The target, a DUF6916 domain-containing protein from Sphingomonas: MTALRFSHFIAGTVYTVSSGDQAWPLALDKVQPLSDSGREGGSFRLEFLGPADPVLPQATYSFSNSDATQDIFIVPVGREGGGIRYEAVFY

The starting design, a 90-residue minibinder: LPLKLLIDEEDKIIYIVDKKGKGGFIKLYLDENGEVLAAYEDEAIINMVKKDMKKDSEKVLKVFVELASKYFSEEEVEKFKEKFIEILSQ

In silico complex, binder last:
Amino acid sequence: MTALRFSHFIAGTVYTVSSGDQAWPLALDKVQPLSDSGREGGSFRLEFLGPADPVLPQATYSFSNSDATQDIFIVPVGREGGGIRYEAVFY
Amino acid sequence: LPLKLLIDEEDKIIYIVDKKGKGGFIKLYLDENGEVLAAYEDEAIINMVKKDMKKDSEKVLKVFVELASKYFSEEEVEKFKEKFIEILSQ
């Protein structure tokens, strides 16, 4: 699948997020369509919750579960509820 | 060089992005008190927008207002614009 759509992502899904030999669980909390003018499949954002430590720096990570693996660029946007919230914006 | 905005009208967010970028953004949102806050400022995006403002600030601001006005009131757009200018002056 070359152009991911927001319907590919289901809130509640827990991903294994990895870089090199390290991996962390991030739970998909929110899938939100955005205004758009040009992306095949539409623009949208994802919000993930991850562990309080470490804070994953802004970068592209491999997101995997039993069904799929994809590279997603995420940004740590804040702390909440004993964890870190990350956003990915597809555009 | 058109400014690229993505809008979440429901949550009252403007994302400023670089179509050629890796996925970074500036995130501006209108809070419950009617004030605009900058929740995230990607350095690469800030630098890109600063370059565009240096070339033609009137055009950049005109495009910002035109795009935001599709989703927000004139008063709200002015608050977003003020914050946009503020973060670029740092």

The site spanned several target strands and their loops. It offered a nonpolar surface (Leu34, Phe73, Val75, Val77, Val89, Tyr91), charged groups (Lys30, Arg45, Glu47, Glu87) and polar partners such as Gln32, Ser35, Ser37 and Gln58. The binder met it mainly with four strands and the adjoining loops. All structures and changes in binding described here were computed, and none was measured in the lab.

## Step 1: I13S

With I13S, computed binding went down from the starting design, which remained the incumbent. Ile13, on binder strand 2, had only grazed target Arg45, and serine made no lasting contact. Binder Asp11 also lost its salt bridge to target Lys30, so the strand-favoring isoleucine may have helped position its neighbors.

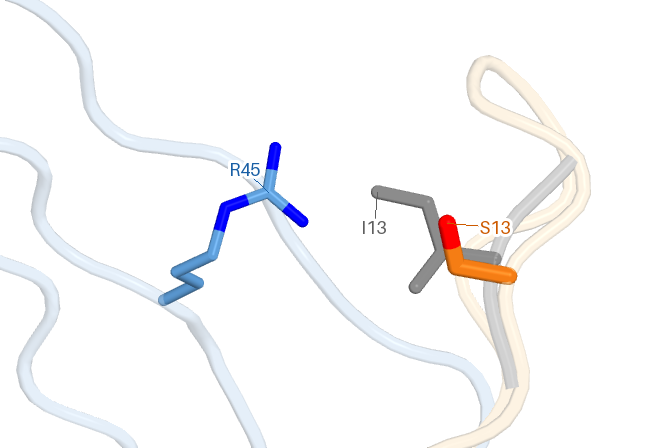
I13S beside target Arg45, with the old side chain in gray, the new one in orange and the target in blue. Each close-up shows one of several predicted models, with close polar atoms joined by dashes; the text counts only contacts that most of the models share.

## Step 2: K19Y + G23V

Predicted binding was reduced by the loop edits K19Y + G23V. Binder Tyr19 lay against target Tyr91, which lysine had only brushed, and hydrogen-bonded to the target's Ser37 backbone. Binder Val23 kept glycine's backbone bond to Tyr91 and added contact with target Phe73. These gains did not explain the decline, though valine may have strained the loop.

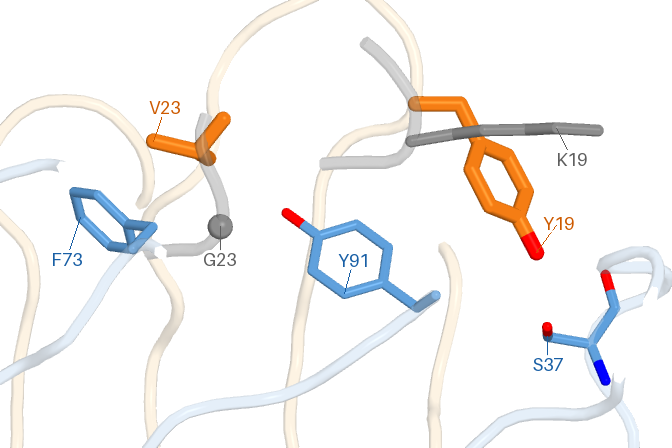
K19Y + G23V with target Ser37, Phe73 and Tyr91.

## Step 3: K4N + K19V

The modelled interaction got weaker with K4N + K19V. On binder strand 1, Asn4 gave up lysine's light contact with target Ser37, while Val19 stayed at the fringe of target Tyr91. Both edits shortened a side chain and removed a positive charge, and their effects could not be separated.

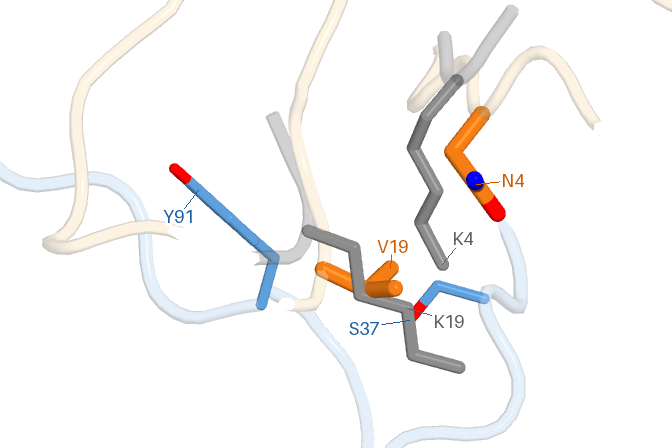
K4N + K19V with target Ser37 and Tyr91.

## Step 4: A39G + L67K

A39G + L67K improved the modelled interface, and both edits entered the incumbent. Position 39, on binder strand 4, skimmed target Val77 before and after, and position 67, on helix 2, had no stable target contact. Binder Ile7 stopped resting against target Ser35. The contacts explained neither the gain nor which edit supplied it.

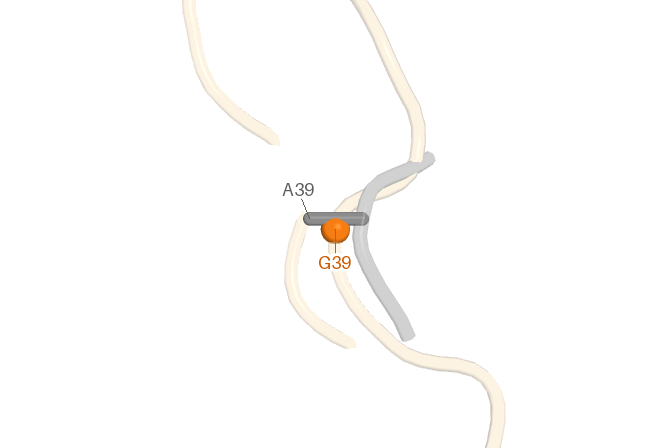
A39G, with no target residue near enough to draw.

## Step 5: K27N

Computed binding fell sharply with K27N. Lys27, on binder strand 3, had lain against target Glu87 and formed a salt bridge with it, whereas the shorter, neutral asparagine hardly reached it. That pairing apparently outweighed any repulsion between the lysine and nearby target Arg45.

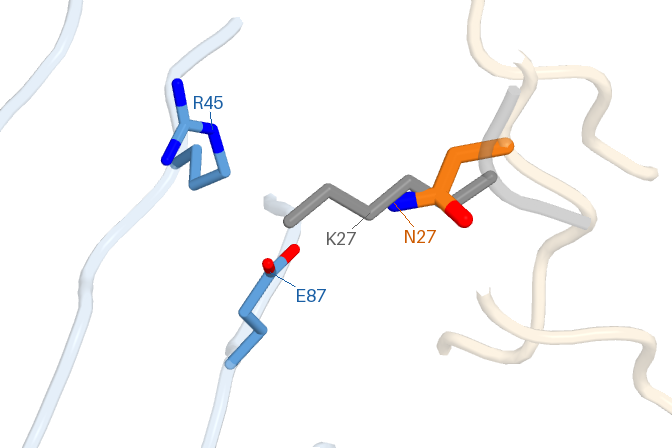
K27N with target Arg45 and Glu87.

## Step 6: L6W

L6W greatly reduced predicted binding. Leu6, on binder strand 1, had nestled among target Leu34, Ser37, Ser43 and Tyr91. With tryptophan, the binder could not be placed reliably, plausibly because the double ring was too bulky for that space.

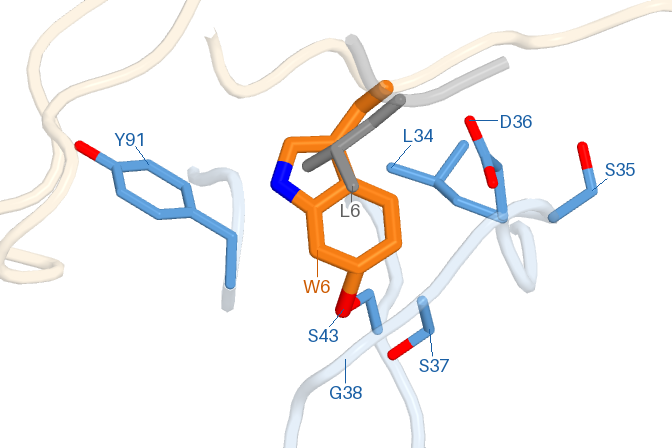
L6W with target Leu34, Ser37, Ser43, Tyr91 and neighboring residues.

## Step 7: L6H

At the same position, L6H made the modelled interaction much weaker. Leucine's fit against target Leu34 and Tyr91 again gave way to an uncertain placement. Histidine is smaller and more polar than tryptophan, so the two results together suggested a preference for a compact aliphatic side chain over a rigid ring.

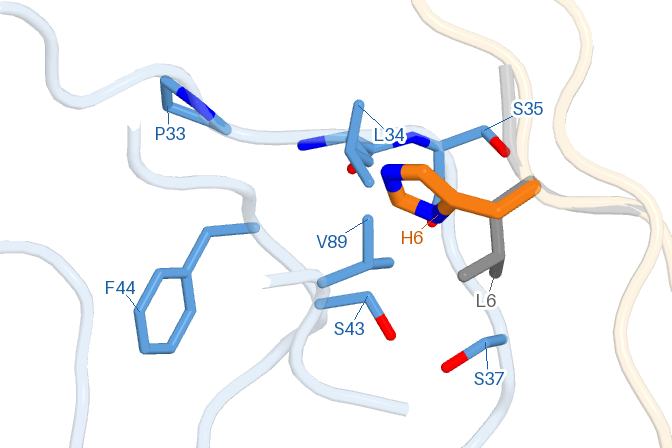
L6H laid onto the incumbent's pose, with target residues including Leu34, Ser37, Ser43 and Val89.

## Step 8: F25K

The modelled interface deteriorated with F25K. Phe25, in a binder loop, had covered target Val75, Glu87 and Val89, and lysine kept only Val89. Binder Tyr40 also lost its hold on target Gln58 and Val75. A broad nonpolar ring probably suited the valines better than a slender, charged chain.

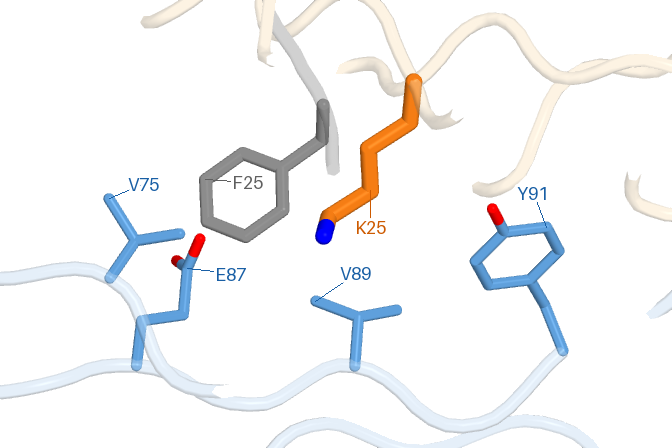
F25K with target Val75, Glu87, Val89 and Tyr91.

## Step 9: E43K

Computed binding went up with E43K, which was carried forward. Neither glutamate nor lysine at this position on binder helix 1 touched the target consistently. The charge reversal may have acted through longer-range electrostatics or the binder's own fold, but no direct contact accounted for it.

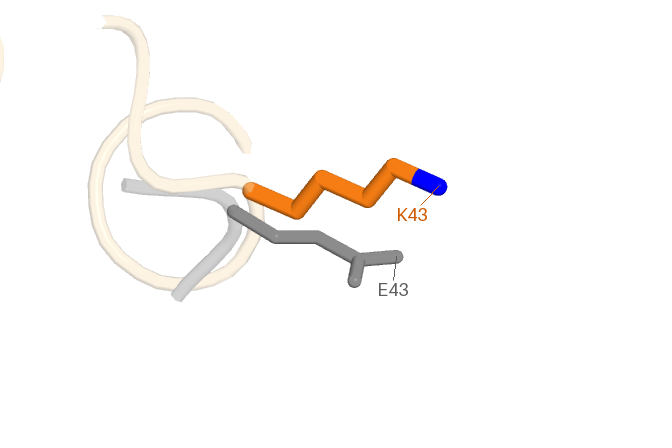
E43K, with no target residue within drawing distance.

## Step 10: D18N + D42N

D18N + D42N left predicted binding far below that of the new incumbent. On binder strand 2, Asn18 kept the backbone hydrogen bond to target Tyr91 and added packing there. In a binder loop, Asn42 lost aspartate's hydrogen bond to target Gln58. Binder Asp8 and Glu10 also lost bonds to target Gln32. This step alone could not assign the cost to either edit.

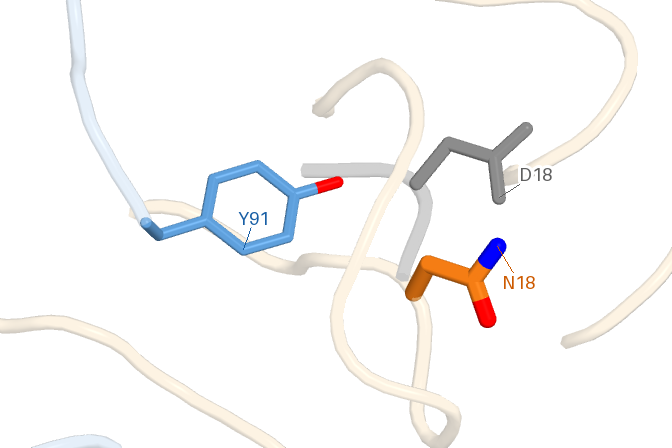
D18N with target Tyr91.

## Step 11: G39E + D42L

With G39E + D42L, the modelled interface deteriorated severely. Binder Gly39 had skimmed target Val77 and Asp42 had bonded to target Gln58, but the variant had no dependable placement. Leucine's side chain cannot make that bond, and glutamate may have been ill suited beside a valine, so either could have contributed.

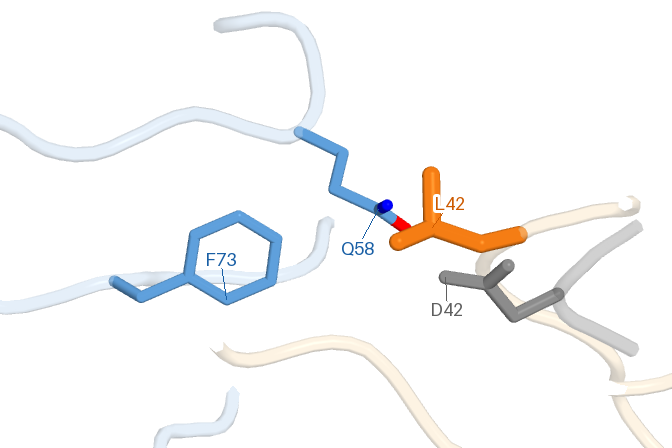
D42L laid onto the incumbent's pose, with target Gln58 and Phe73.

## Step 12: D42N

D42N alone sent computed binding steeply down. The hydrogen bond to target Gln58 disappeared again, showing that this edit could cause a large drop without D18N. Asparagine is similar to aspartate in size, so the charged carboxylate was probably the better partner for the glutamine amide.

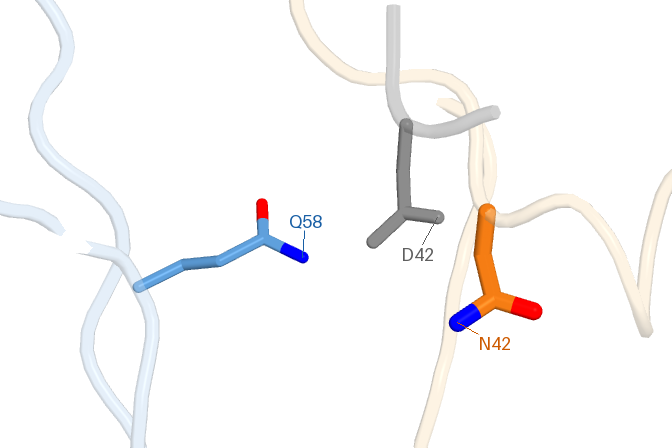
D42N with target Gln58.

## Step 13: K4N + G24S

The modelled interaction became far weaker with K4N + G24S. In this incumbent, binder Lys4 leaned on target Tyr91, and asparagine lost that contact. In the binder loop, Ser24 turned glycine's marginal contacts into packing against target Phe73 and a backbone bond to Tyr91. K4N had now appeared in two declines, though never alone.

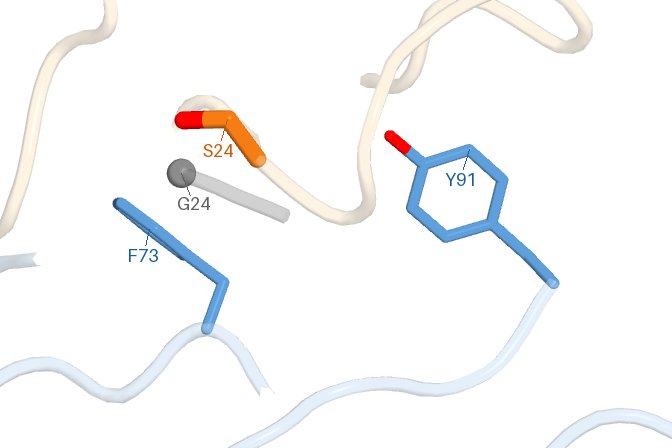
G24S with target Phe73 and Tyr91.

## Step 14: E75K

Predicted binding was greatly reduced by E75K. Position 75, on binder helix 3, had no persistent target contact in either form. Elsewhere, binder Lys4, Asp8 and Phe25 lost contacts with target Tyr91, Gln32 and Val77, respectively, while Gly23 and Gly24 gained backbone bonds to Tyr91. The effect was presumably indirect, and the benefit of E43K did not extend to this charge reversal.

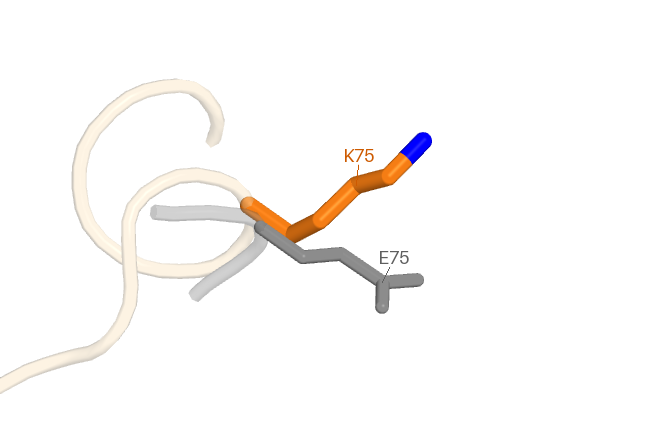
E75K, with no target residue close enough to show.

## Step 15: K22H

K22H brought a large fall in computed binding. Lys22, in a binder loop, had rested against target Phe73, whereas histidine only grazed Phe73 and Tyr91. Lysine's long, flexible hydrocarbon stem can lie across an aromatic ring, and histidine may have lacked the reach.

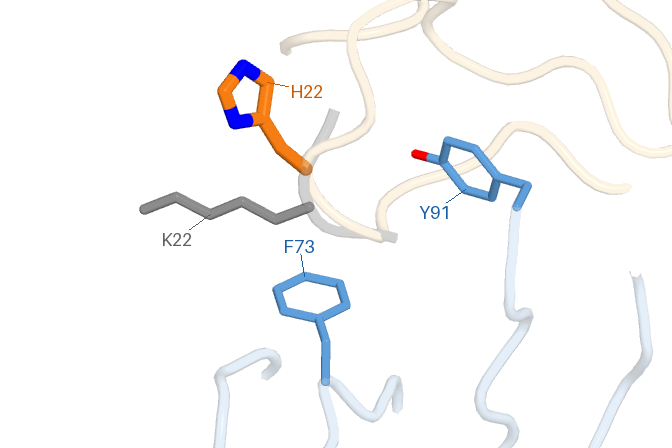
K22H with target Phe73 and Tyr91.

## Step 16: I13S + Y40M

The modelled interface deteriorated sharply under I13S + Y40M. On binder strand 4, Met40 preserved tyrosine's packing against target Val75 and Val77 but, lacking the hydroxyl, lost the hydrogen bond to Gln58. Binder Ser13 again lost touch with target Arg45. Since I13S had already been unfavorable alone, the whole drop could not be assigned to Y40M.

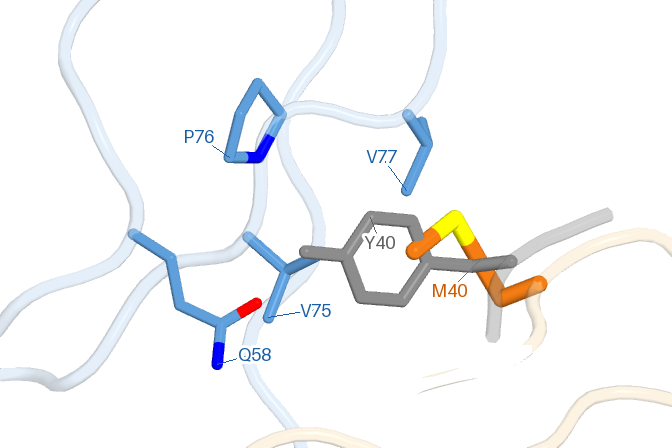
Y40M with target Gln58, Val75, Pro76 and Val77.

## Step 17: G21W

G21W weakened the modelled interaction greatly. Glycine in this binder loop had only brushed target Tyr91, and tryptophan formed a backbone hydrogen bond to it. However, binder Lys4 came away from Tyr91, and Asp8 lost its bond to target Gln32. The large side chain may have distorted the loop without adding useful packing.

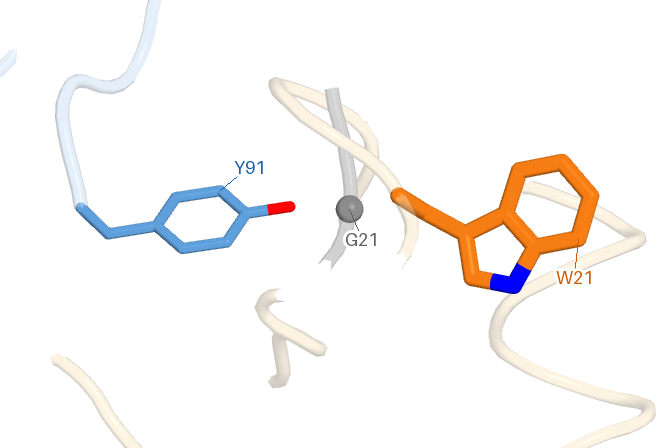
G21W with target Tyr91.

## Step 18: K4L

Predicted binding improved with K4L, and the edit was kept. On binder strand 1, leucine retained lysine's packing against target Tyr91 and added Ser37. Binder Asp11 gained a hydrogen bond to target Gln32, while Asp8 lost contact with target Leu34. A branched nonpolar side chain probably fitted beside the tyrosine ring more snugly.

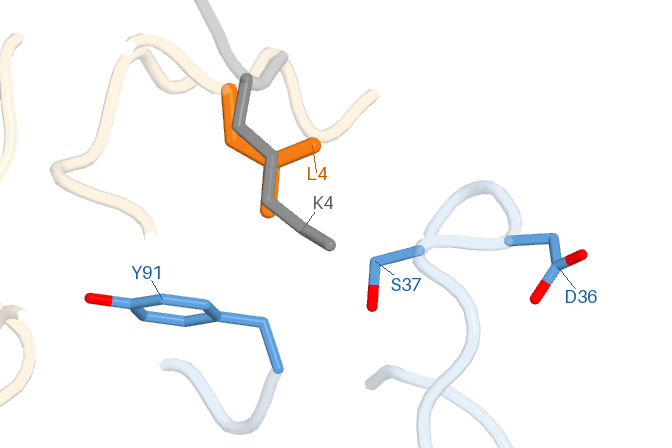
K4L with target Asp36, Ser37 and Tyr91.

## The resulting design

The best design overall carried K4L + A39G + E43K + L67K, and its sequence was: LPLLLLIDEEDKIIYIVDKKGKGGFIKLYLDENGEVLAGYEDKAIINMVKKDMKKDSEKVLKVFVEKASKYFSEEEVEKFKEKFIEILSQ

Its computed binding was far above that of the start, and its interface was predicted with confidence.

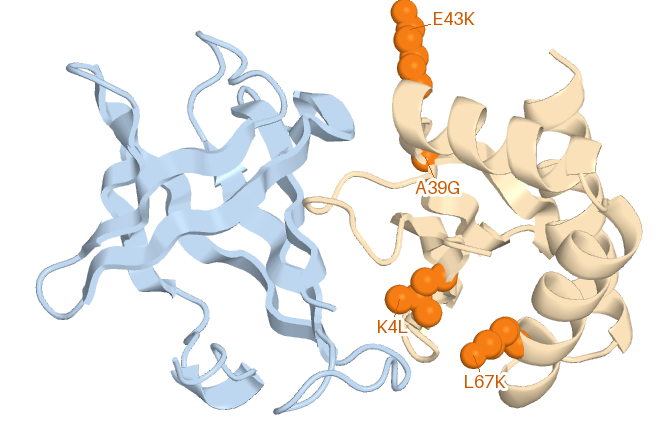
The final complex, with the target in pale blue, the binder in pale orange and the side chains changed by K4L + A39G + E43K + L67K as orange spheres.

## What the predictions favored

Over the target's nonpolar surface, the predictions favored leucines at binder positions 4 and 6 beside target Tyr91, a phenylalanine at 25 across the target's valines, and a long lysine at 22 against target Phe73. Among polar contacts, they favored a positive Lys27 facing target Glu87 and a negative Asp42 facing target Gln58, probably supported by the hydroxyl of binder Tyr40.

The modelled interface also retained binder Ile7's backbone pairing with target Ser35, salt bridges from binder Asp8 and Asp11 to target Arg45, and hydrogen bonds from binder Tyr15 to target Arg45 and Glu87. No edit tested those positions. Lys43 and the Gly39 and Lys67 pair were favored in the binder for reasons the contacts did not reveal.

The predictions argued against rings at binder position 6, serine at 13, lysine at 25 or 75, and neutral amides at 27 or 42. Every variant that enlarged binder Gly21, Gly23 or Gly24 also had reduced predicted binding despite new contacts, although only Gly21 was tested alone, so keeping that loop's glycines was the better supported choice.